Researcher: This site on a Flavobacteriaceae DUF4138 domain-containing protein mixes exposed aromatic rings with charged side chains, so a binder has to cover greasy surface without leaving charges stranded. We start from a 76-residue minibinder.

The target: ESIGFERPKFTEGSDSTNVANLFTDKTFYYERFCSYLLTRKQKIGSIQKRKNGIVLSLENIVFDKEELYFVIKIENKSSLDYDLNFLDVSTQTRKQGKKKSIQRISQLPNFKYDVPAKVSEKQIRRMVYVLPKFSLSNDKMVVLELNEKTGERNLKLKVSNKYINNPN

The starting binder: QALSPSSRQAARQRRIRREFINFLLDEVANPDRAARANPDDDGPDGDDDDDHHYRRKFTPKEVALMPIIIIELASQ

Co-folded model of the target and the binder:
């Protein structure tokens, strides 16, 4: 009978390989962690845009394992279903005077969780965009752009660099 | 007391890690409770069979590996 294991030992290489595969593929981790994030209450209370009965909110930015998780809410207070064309996250330079050009660069998500094809009348949908970690200088901000299929209820939500640089 | 910005971030990450582990333990213990991924979603058509809103149950392999998964998460 052996004694004195210093720490738990994986029973076989196949168990250790199976756990490594779950984390290497990342789909298991993303789905479960994003599901967890959607059980949390909103942490940022003041980042929202309302237009034409549509409310787009950024509820939280969570940092985990070199990634930023954007918890996003879309509420349709109108009487018409909102058919989602795209929801884009980009960085954008702030204007410095009228003649300064604006550079806008889309940030490609590593994963999107629970993004709906539509938000029905009076429905609220919450989702998560997972982005590689980044930080922003004071002259830049993040813009979330919500765009409607065959409609004109489009919204841009501007997010100050401080929320990106100081995630939860 | 007053933690540095990097120490506050590390503390937040540890708290979130603990909460996530507790979330996983709860899902393993209560597999039939995970009926919807979004608690505010009533389903627009009144049809109960909406596969996009159900959280996927753990496979038997995932359940068997859960103690190892949790140890790995706690070590990070």
């Amino acid at each position: 009978e052996s004694i004195g294991f210093e720490r738990p030992k994986f029973t076989e290489g196949s168990d250790s390989t199976n756990v490594a595969n779950l984390f290497t593929d990342k789909t298991f981790y993303y789905e479960r962690f994003c599901s967890y994030l959607l059980t949390r209450k909103q942490k940022i209370g003041s980042i929202q845009k309302r237009k034409n009965g549509i409310v787009l909110s950024l509820e939280n930015i969570v940092f985990d394992k070199e990634e930023l998780y954007f918890v996003i809410k879309i509420e349709n207070k109108s009487s018409l279903d909102y058919d989602l064309n795209f929801l884009d996250v980009s960085t954008q330079t702030r204007k410095q005077g009228k003649k300064k050009s604006i550079q806008r660069i889309s940030q490609l998500p590593n994963f999107k969780y629970d993004v709906p094809a539509k938000v029905s009348e009076k429905q609220i949908r919450r989702m998560v965009y997972v982005l590689p970690k980044f930080s922003l200088s004071n002259d830049k901000m993040v813009v979330l752009e919500l765009n409607e299929k065959t409609g004109e209820r489009n919204l841009k939500l501007k997010v100050s660099n401080k929320y990106i640089n100081n995630p939860n | 007391q007053a933690l540095s910005p990097s120490s506050r971030q590390a503390a937040r990450q540890r708290r979130i890690r603990r909460e996530f582990i507790n979330f996983l333990l709860d899902e393993v213990a209560n597999p039939d409770r995970a009926a919807r991924a979004n608690p505010d979603d009533d389903g627009p058509d009144g049809d109960d069979d909406d596969d996009h809103h159900y959280r996927r149950k753990f496979t038997p392999k995932e359940v068997a590996l859960m103690p190892i998964i949790i140890i790995e998460l706690a070590s990070q």

Modeller: Every structure and binding outcome here is computed by a prediction model, not measured. Initially, the binder's first helix lies across target F33 and Y36, its second covers target V19, F23 and F28, and a long loop joins the two.

Researcher: If we make K61Y/I68Q in the first trial, do we lose predicted affinity?

Modeller: No, we are predicted to gain it, and this becomes the current lead. Both swaps are in the second helix. Y61 meets target N18 as the lysine did, and Q68 keeps the isoleucine's contacts with target D15 and V19. An amide may suit the neighbouring aspartate better than a hydrocarbon does, but the partners are unchanged and neither swap can be credited alone.

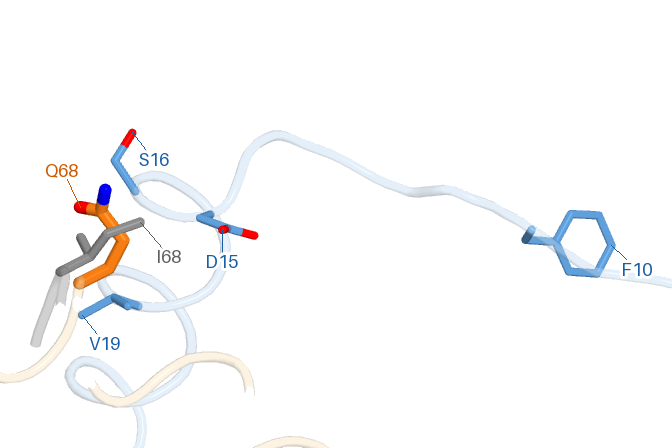
I68Q near target F10, D15, S16 and V19, with the old side chain gray, the new one orange and target residues blue. Only one of the repeated predictions is pictured each time, with dashes for its possible hydrogen bonds; the text counts only contacts that most of the models share.

Researcher: Could E27L/D41E cost the binder some of its modelled grip?

Modeller: Yes, the predicted grip loosens greatly. E27, in the first helix, forms a salt bridge with target R32, which leucine only grazes. Loop position 41 has no stable contact with either acid. The binder moves, and its R17 loses a salt bridge to target D64. Removing the arginine's charge partner is the likelier cause.

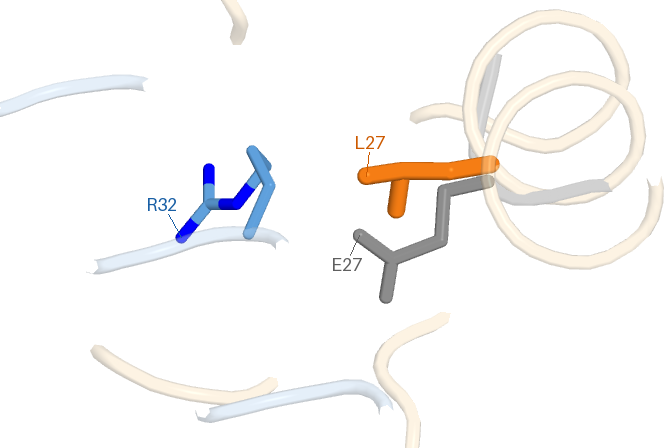
E27L beside target R32.

Researcher: Where does Q9F/F23M stand against the current lead?

Modeller: About level in predicted binding, so we keep the lead. In the first helix, F9 rests against target F63 and P167, which glutamine only brushed. Further along, M23 keeps target Y36 but loses the ring's contacts with target S35 and T39. A gain may offset a loss, or both may matter little.

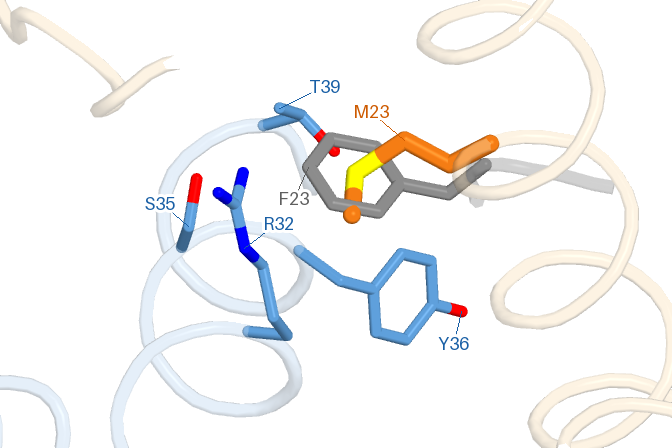
F23M with target R32, S35, Y36 and T39.

Researcher: Tell me what F20W/D40N does to predicted affinity.

Modeller: It leaves it about unchanged. In the first helix, tryptophan sits among target Y29, R32, F33 and Y36, just as phenylalanine does. The binder adjusts its position, so this aromatic patch seems to accept a larger ring without rewarding it. Loop residue 40 holds no lasting contact either way.

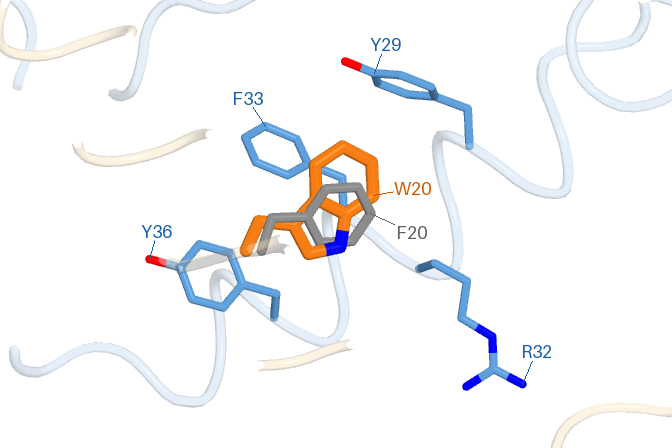
F20W among target Y29, R32, F33 and Y36.

Researcher: Evaluate the effect of R56K/E62S on affinity.

Modeller: Predicted affinity decreases. Loop residue R56 has a salt bridge to target E31 and a backbone hydrogen bond with target R32; lysine keeps neither. In the second helix, S62 still touches target F28 but lacks the glutamate's salt bridge to target R32. The binder also moves. Either swap could be responsible, since both remove polar links.

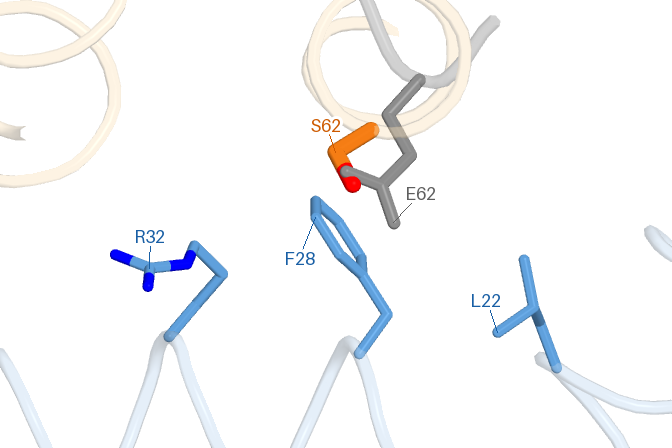
E62S near target L22, F28 and R32.

Researcher: Does D40K/E72K make this a weaker binder in the model?

Modeller: No, predicted binding is much the same. In the loop, K40 just skims target D114, where aspartate had no regular partner. In the second helix, K72 lies against target V19 and F23 as glutamate did. That contact probably uses the side chain's carbon stem, which would explain why reversing the charge is tolerated.

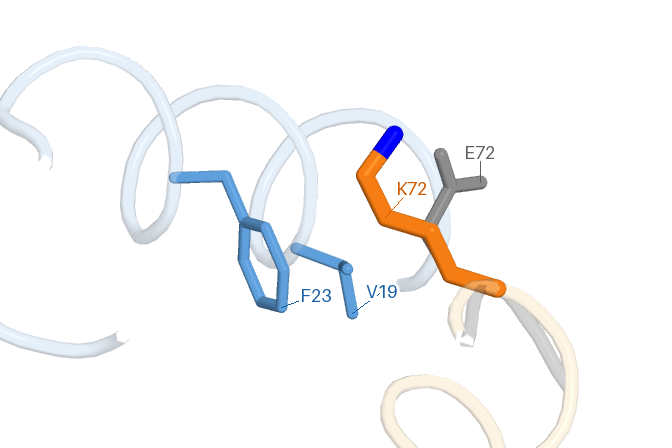
E72K beside target V19 and F23.

Researcher: With Q9E/E62N, do we lose predicted affinity?

Modeller: Yes, it falls in the prediction. Position 9 goes from brushing target F63, P167 and N168 to brushing only F63. N62 stays against target F28 but cannot form the salt bridge to target R32, and the repositioned binder loses its R17 bridge to target D64. Both neutral replacements of E62 come with a decline, which suggests its charge helps this lead, though neither is tested alone.

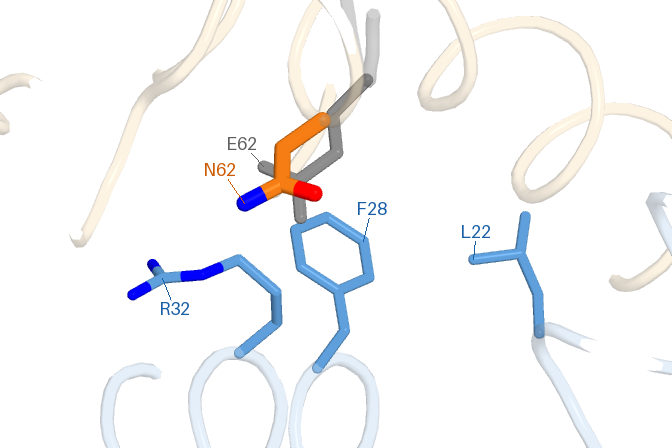
E62N near target L22, F28 and R32.

Researcher: Could R17Q/R36I loosen the modelled grip?

Modeller: Yes, it is predicted to loosen. R17, in the first helix, pairs with target D64 while sitting close to the like charge of target K65. Glutamine avoids that repulsion and hydrogen-bonds to target Y29 and D64, but perhaps this does not repay the lost salt bridge. Loop position 36 has no stable contact before or after, though an indirect effect remains possible.

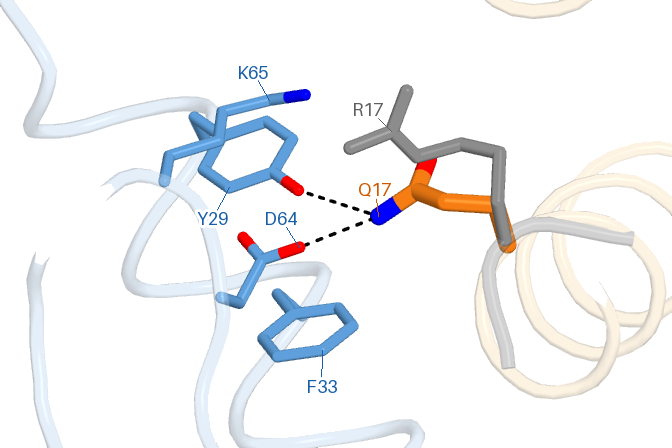
R17Q with target Y29, F33, D64 and K65.

Researcher: Where does the D40E/R56N variant stand relative to the current lead?

Modeller: Roughly level in predicted binding. Position 40 remains unengaged. As the binder resettles, N56 retains the backbone hydrogen bond with target R32 but gives up the salt bridge to target E31. That bridge therefore looks dispensable, and the earlier R56K/E62S decline may owe more to the lost hydrogen bond or to position 62.

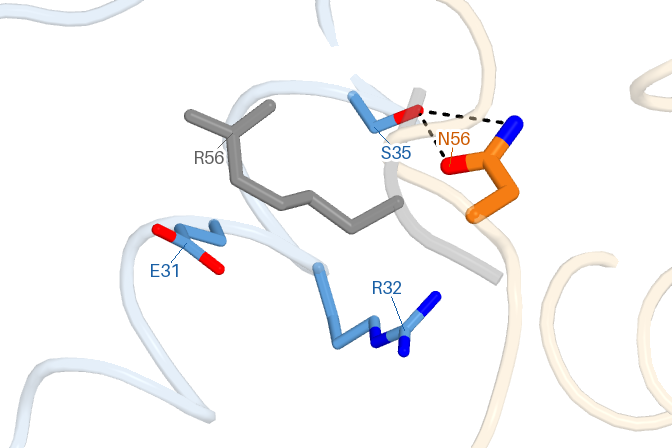
R56N near target E31, R32 and S35.

Researcher: What does R12Y/L65Y do to affinity?

Modeller: The model says it lowers it. In the first helix, R12 touches target N168; tyrosine adds target F63 and P167, with a hydrogen bond to the F63 backbone. In the second helix, Y65 keeps target V19 but trades target D15 and N18 for S16. Meanwhile, binder I16 loses target Y36 and R40, though it gains V62. The bulky rings may displace the helices enough to outweigh their new contacts.

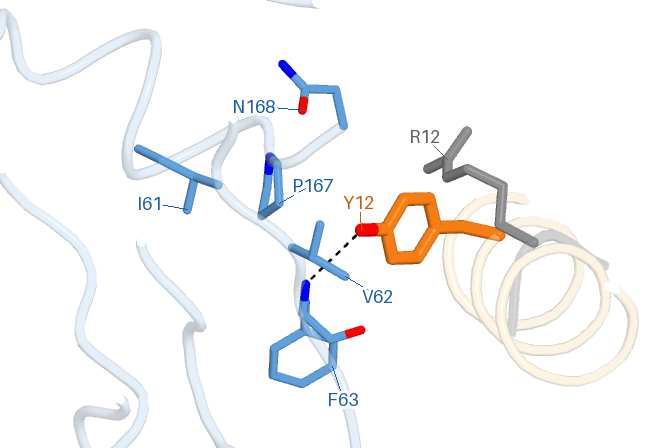
R12Y with target I61, V62, F63, P167 and N168.

Researcher: Evaluate the effect of H53Y/P67R.

Modeller: Predicted affinity increases, and this becomes the current lead. Loop residue H53 only grazed target D114 and R125, and neither Y53 nor position 67, before or after, holds a stable contact. Direct contacts thus don't explain the gain. The binder settles differently, bringing its L65 and M66 onto target F28 and its I16 onto target V62, while its R56 loses the backbone hydrogen bond. Replacing proline may regularize the second helix, but the swaps are not separated.

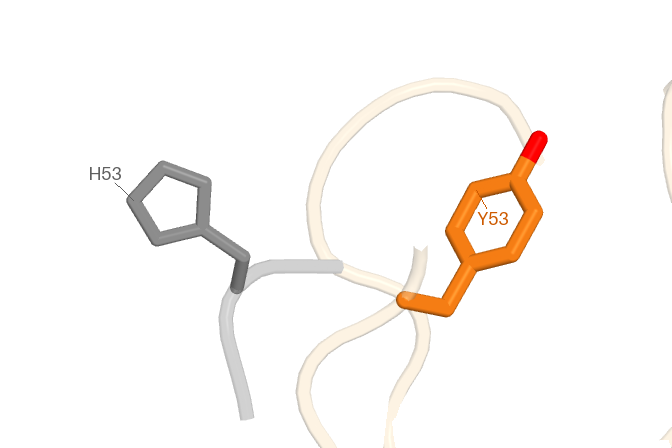
H53Y, with the old binder laid onto the new pose and no target residue close enough to draw.

Researcher: Does F58D/M66D make it a weaker predicted binder?

Modeller: Yes, weaker in the prediction. Loop residue F58 lies against target R32, and second-helix M66 against target F28 and R32. Both aspartates form salt bridges with that arginine, and D66 still touches the ring, but the binder moves and its E27 loses its own bridge. Acids may be competing for one partner while replacing useful nonpolar cover.

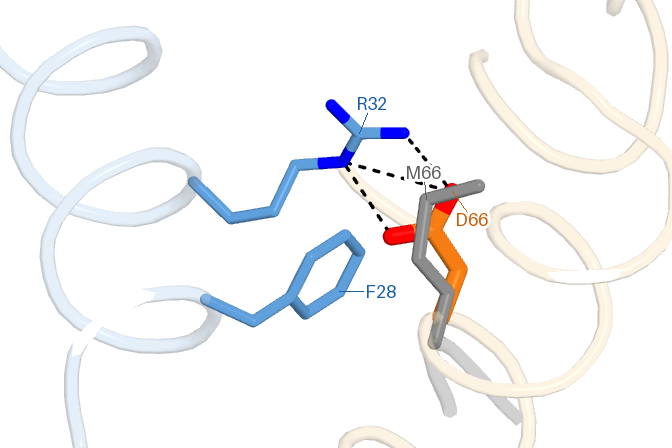
M66D beside target F28 and R32.

Researcher: If we make A2P/D32N, do we lose affinity in the model?

Modeller: No, predicted affinity is about the same. Position 2 is at the binder's N-terminus and position 32 in its long loop. Neither engages the target consistently before or after, so the added rigidity and lost charge probably have little to act on.

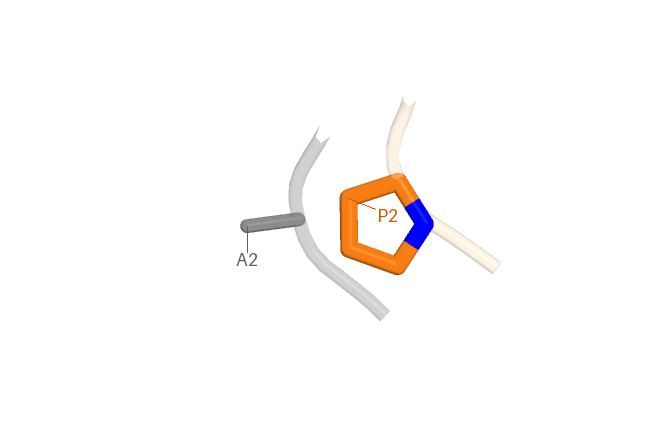
A2P, with no target residue close enough to draw.

Researcher: Could Q9D/L65M cost some modelled grip?

Modeller: No, the predicted grip stays much as before, despite some movement. D9 drops glutamine's contact with target P167, which suggests that contact is peripheral. M65 keeps leucine's contact with target F28 and also reaches target L22, so a flexible nonpolar chain appears acceptable here.

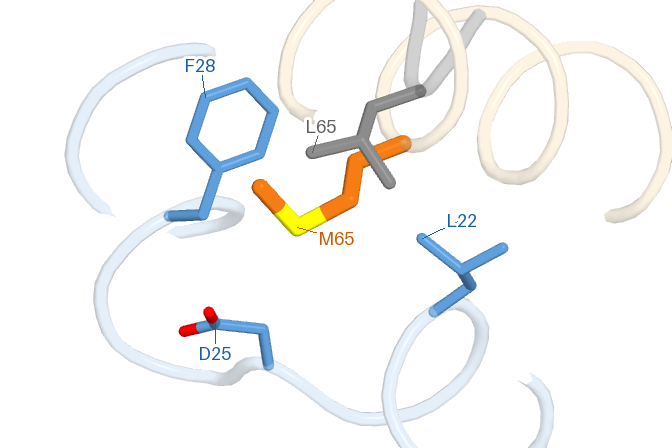
L65M near target L22, D25 and F28.

Researcher: How does A37V/D41E compare with the current lead?

Modeller: It is about level in predicted binding. The binder repositions, but neither loop position has a lasting contact before or after. Seeing D41E tolerated here, albeit on a different lead, strengthens the inference that E27L caused the earlier large drop.

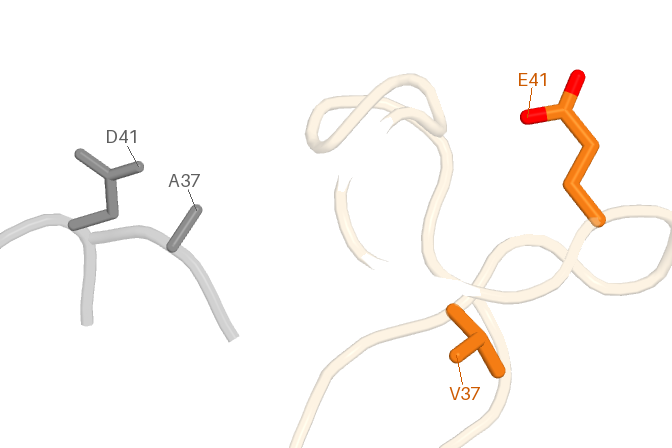
A37V/D41E, with the old binder laid onto the new pose and no target residue close enough to draw.

Researcher: Tell me what D40R/E62D does to affinity.

Modeller: It leaves predicted affinity essentially unchanged. Loop position 40 still finds no regular partner. D62 touches target F28 like the glutamate, which in this lead no longer bridges to target R32. The binder moves and its Q13 leaves target F63, yet the shorter acid seems adequate.

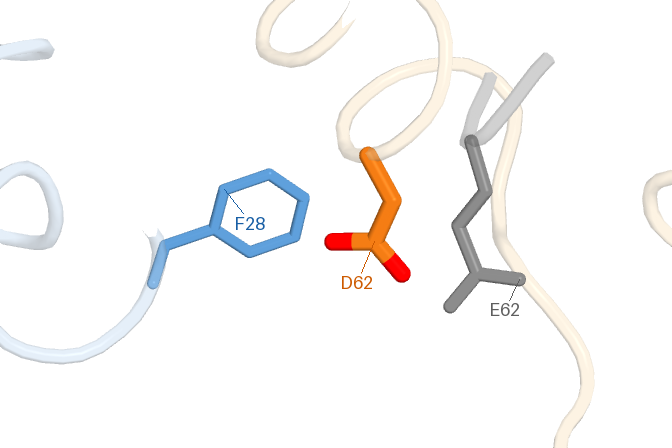
E62D beside target F28.

Researcher: Evaluate the effect of Y61H/M66F.

Modeller: Predicted affinity decreases. In this lead, second-helix Y61 has no stable contact, whereas histidine hydrogen-bonds to target N21 and D25. F66 meets target F28 and R32 as methionine does, with the binder sitting differently. These contacts don't explain the loss, although a rigid ring might fit less well at 66.

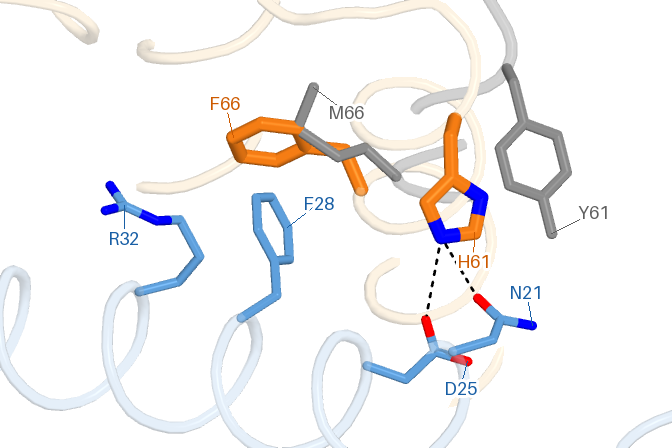
Y61H/M66F near target N21, D25, F28 and R32, with the old binder laid onto the new pose.

Researcher: Which design is best overall, and what does this target want?

Modeller: The best carries K61Y/I68Q/H53Y/P67R. Its predicted binding is far better than the start's, and its modelled interface is confident.

Its sequence: QALSPSSRQAARQRRIRREFINFLLDEVANPDRAARANPDDDGPDGDDDDDHYYRRKFTPYEVALMRQIIIELASQ

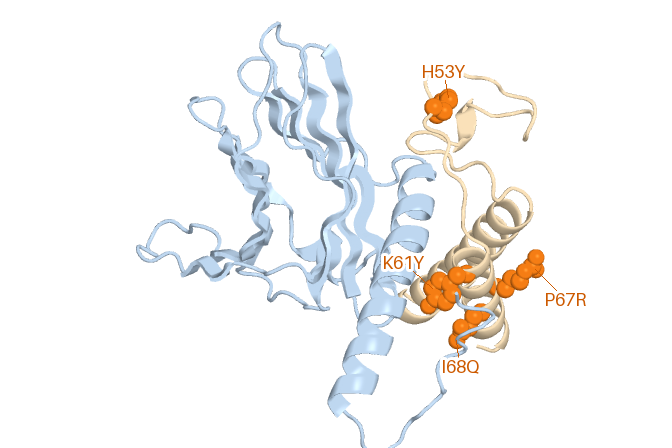
The final complex, with the target pale blue, the binder pale orange and side chains that differ from the start as orange spheres.

Modeller: The predictions favor a nonpolar face on the binder's first helix: I16 against target F33, R40 and V62, an aromatic at 20 among target Y29, R32, F33 and Y36, and F23 over target Y36, where methionine also seems tolerated. Acids flank it, with E19 pairing with target R40 and, most clearly supported, E27 with target R32.

They also favor nonpolar L65, M66 and I69 around target F28, F58 against target R32, an acid at 62 and arginine at 17, although the last two lack salt bridges in the final model. Binder positions 9 and 40 accept varied side chains.

The changes to avoid, on these paired predictions, are removing the charge at 27, crowding target R32 with acids at the expense of nonpolar cover, and installing tyrosines at 12 and 65 together. Extra hydrogen bonds and salt bridges do not guarantee better predicted binding, so each is best judged by how the rest of the interface responds.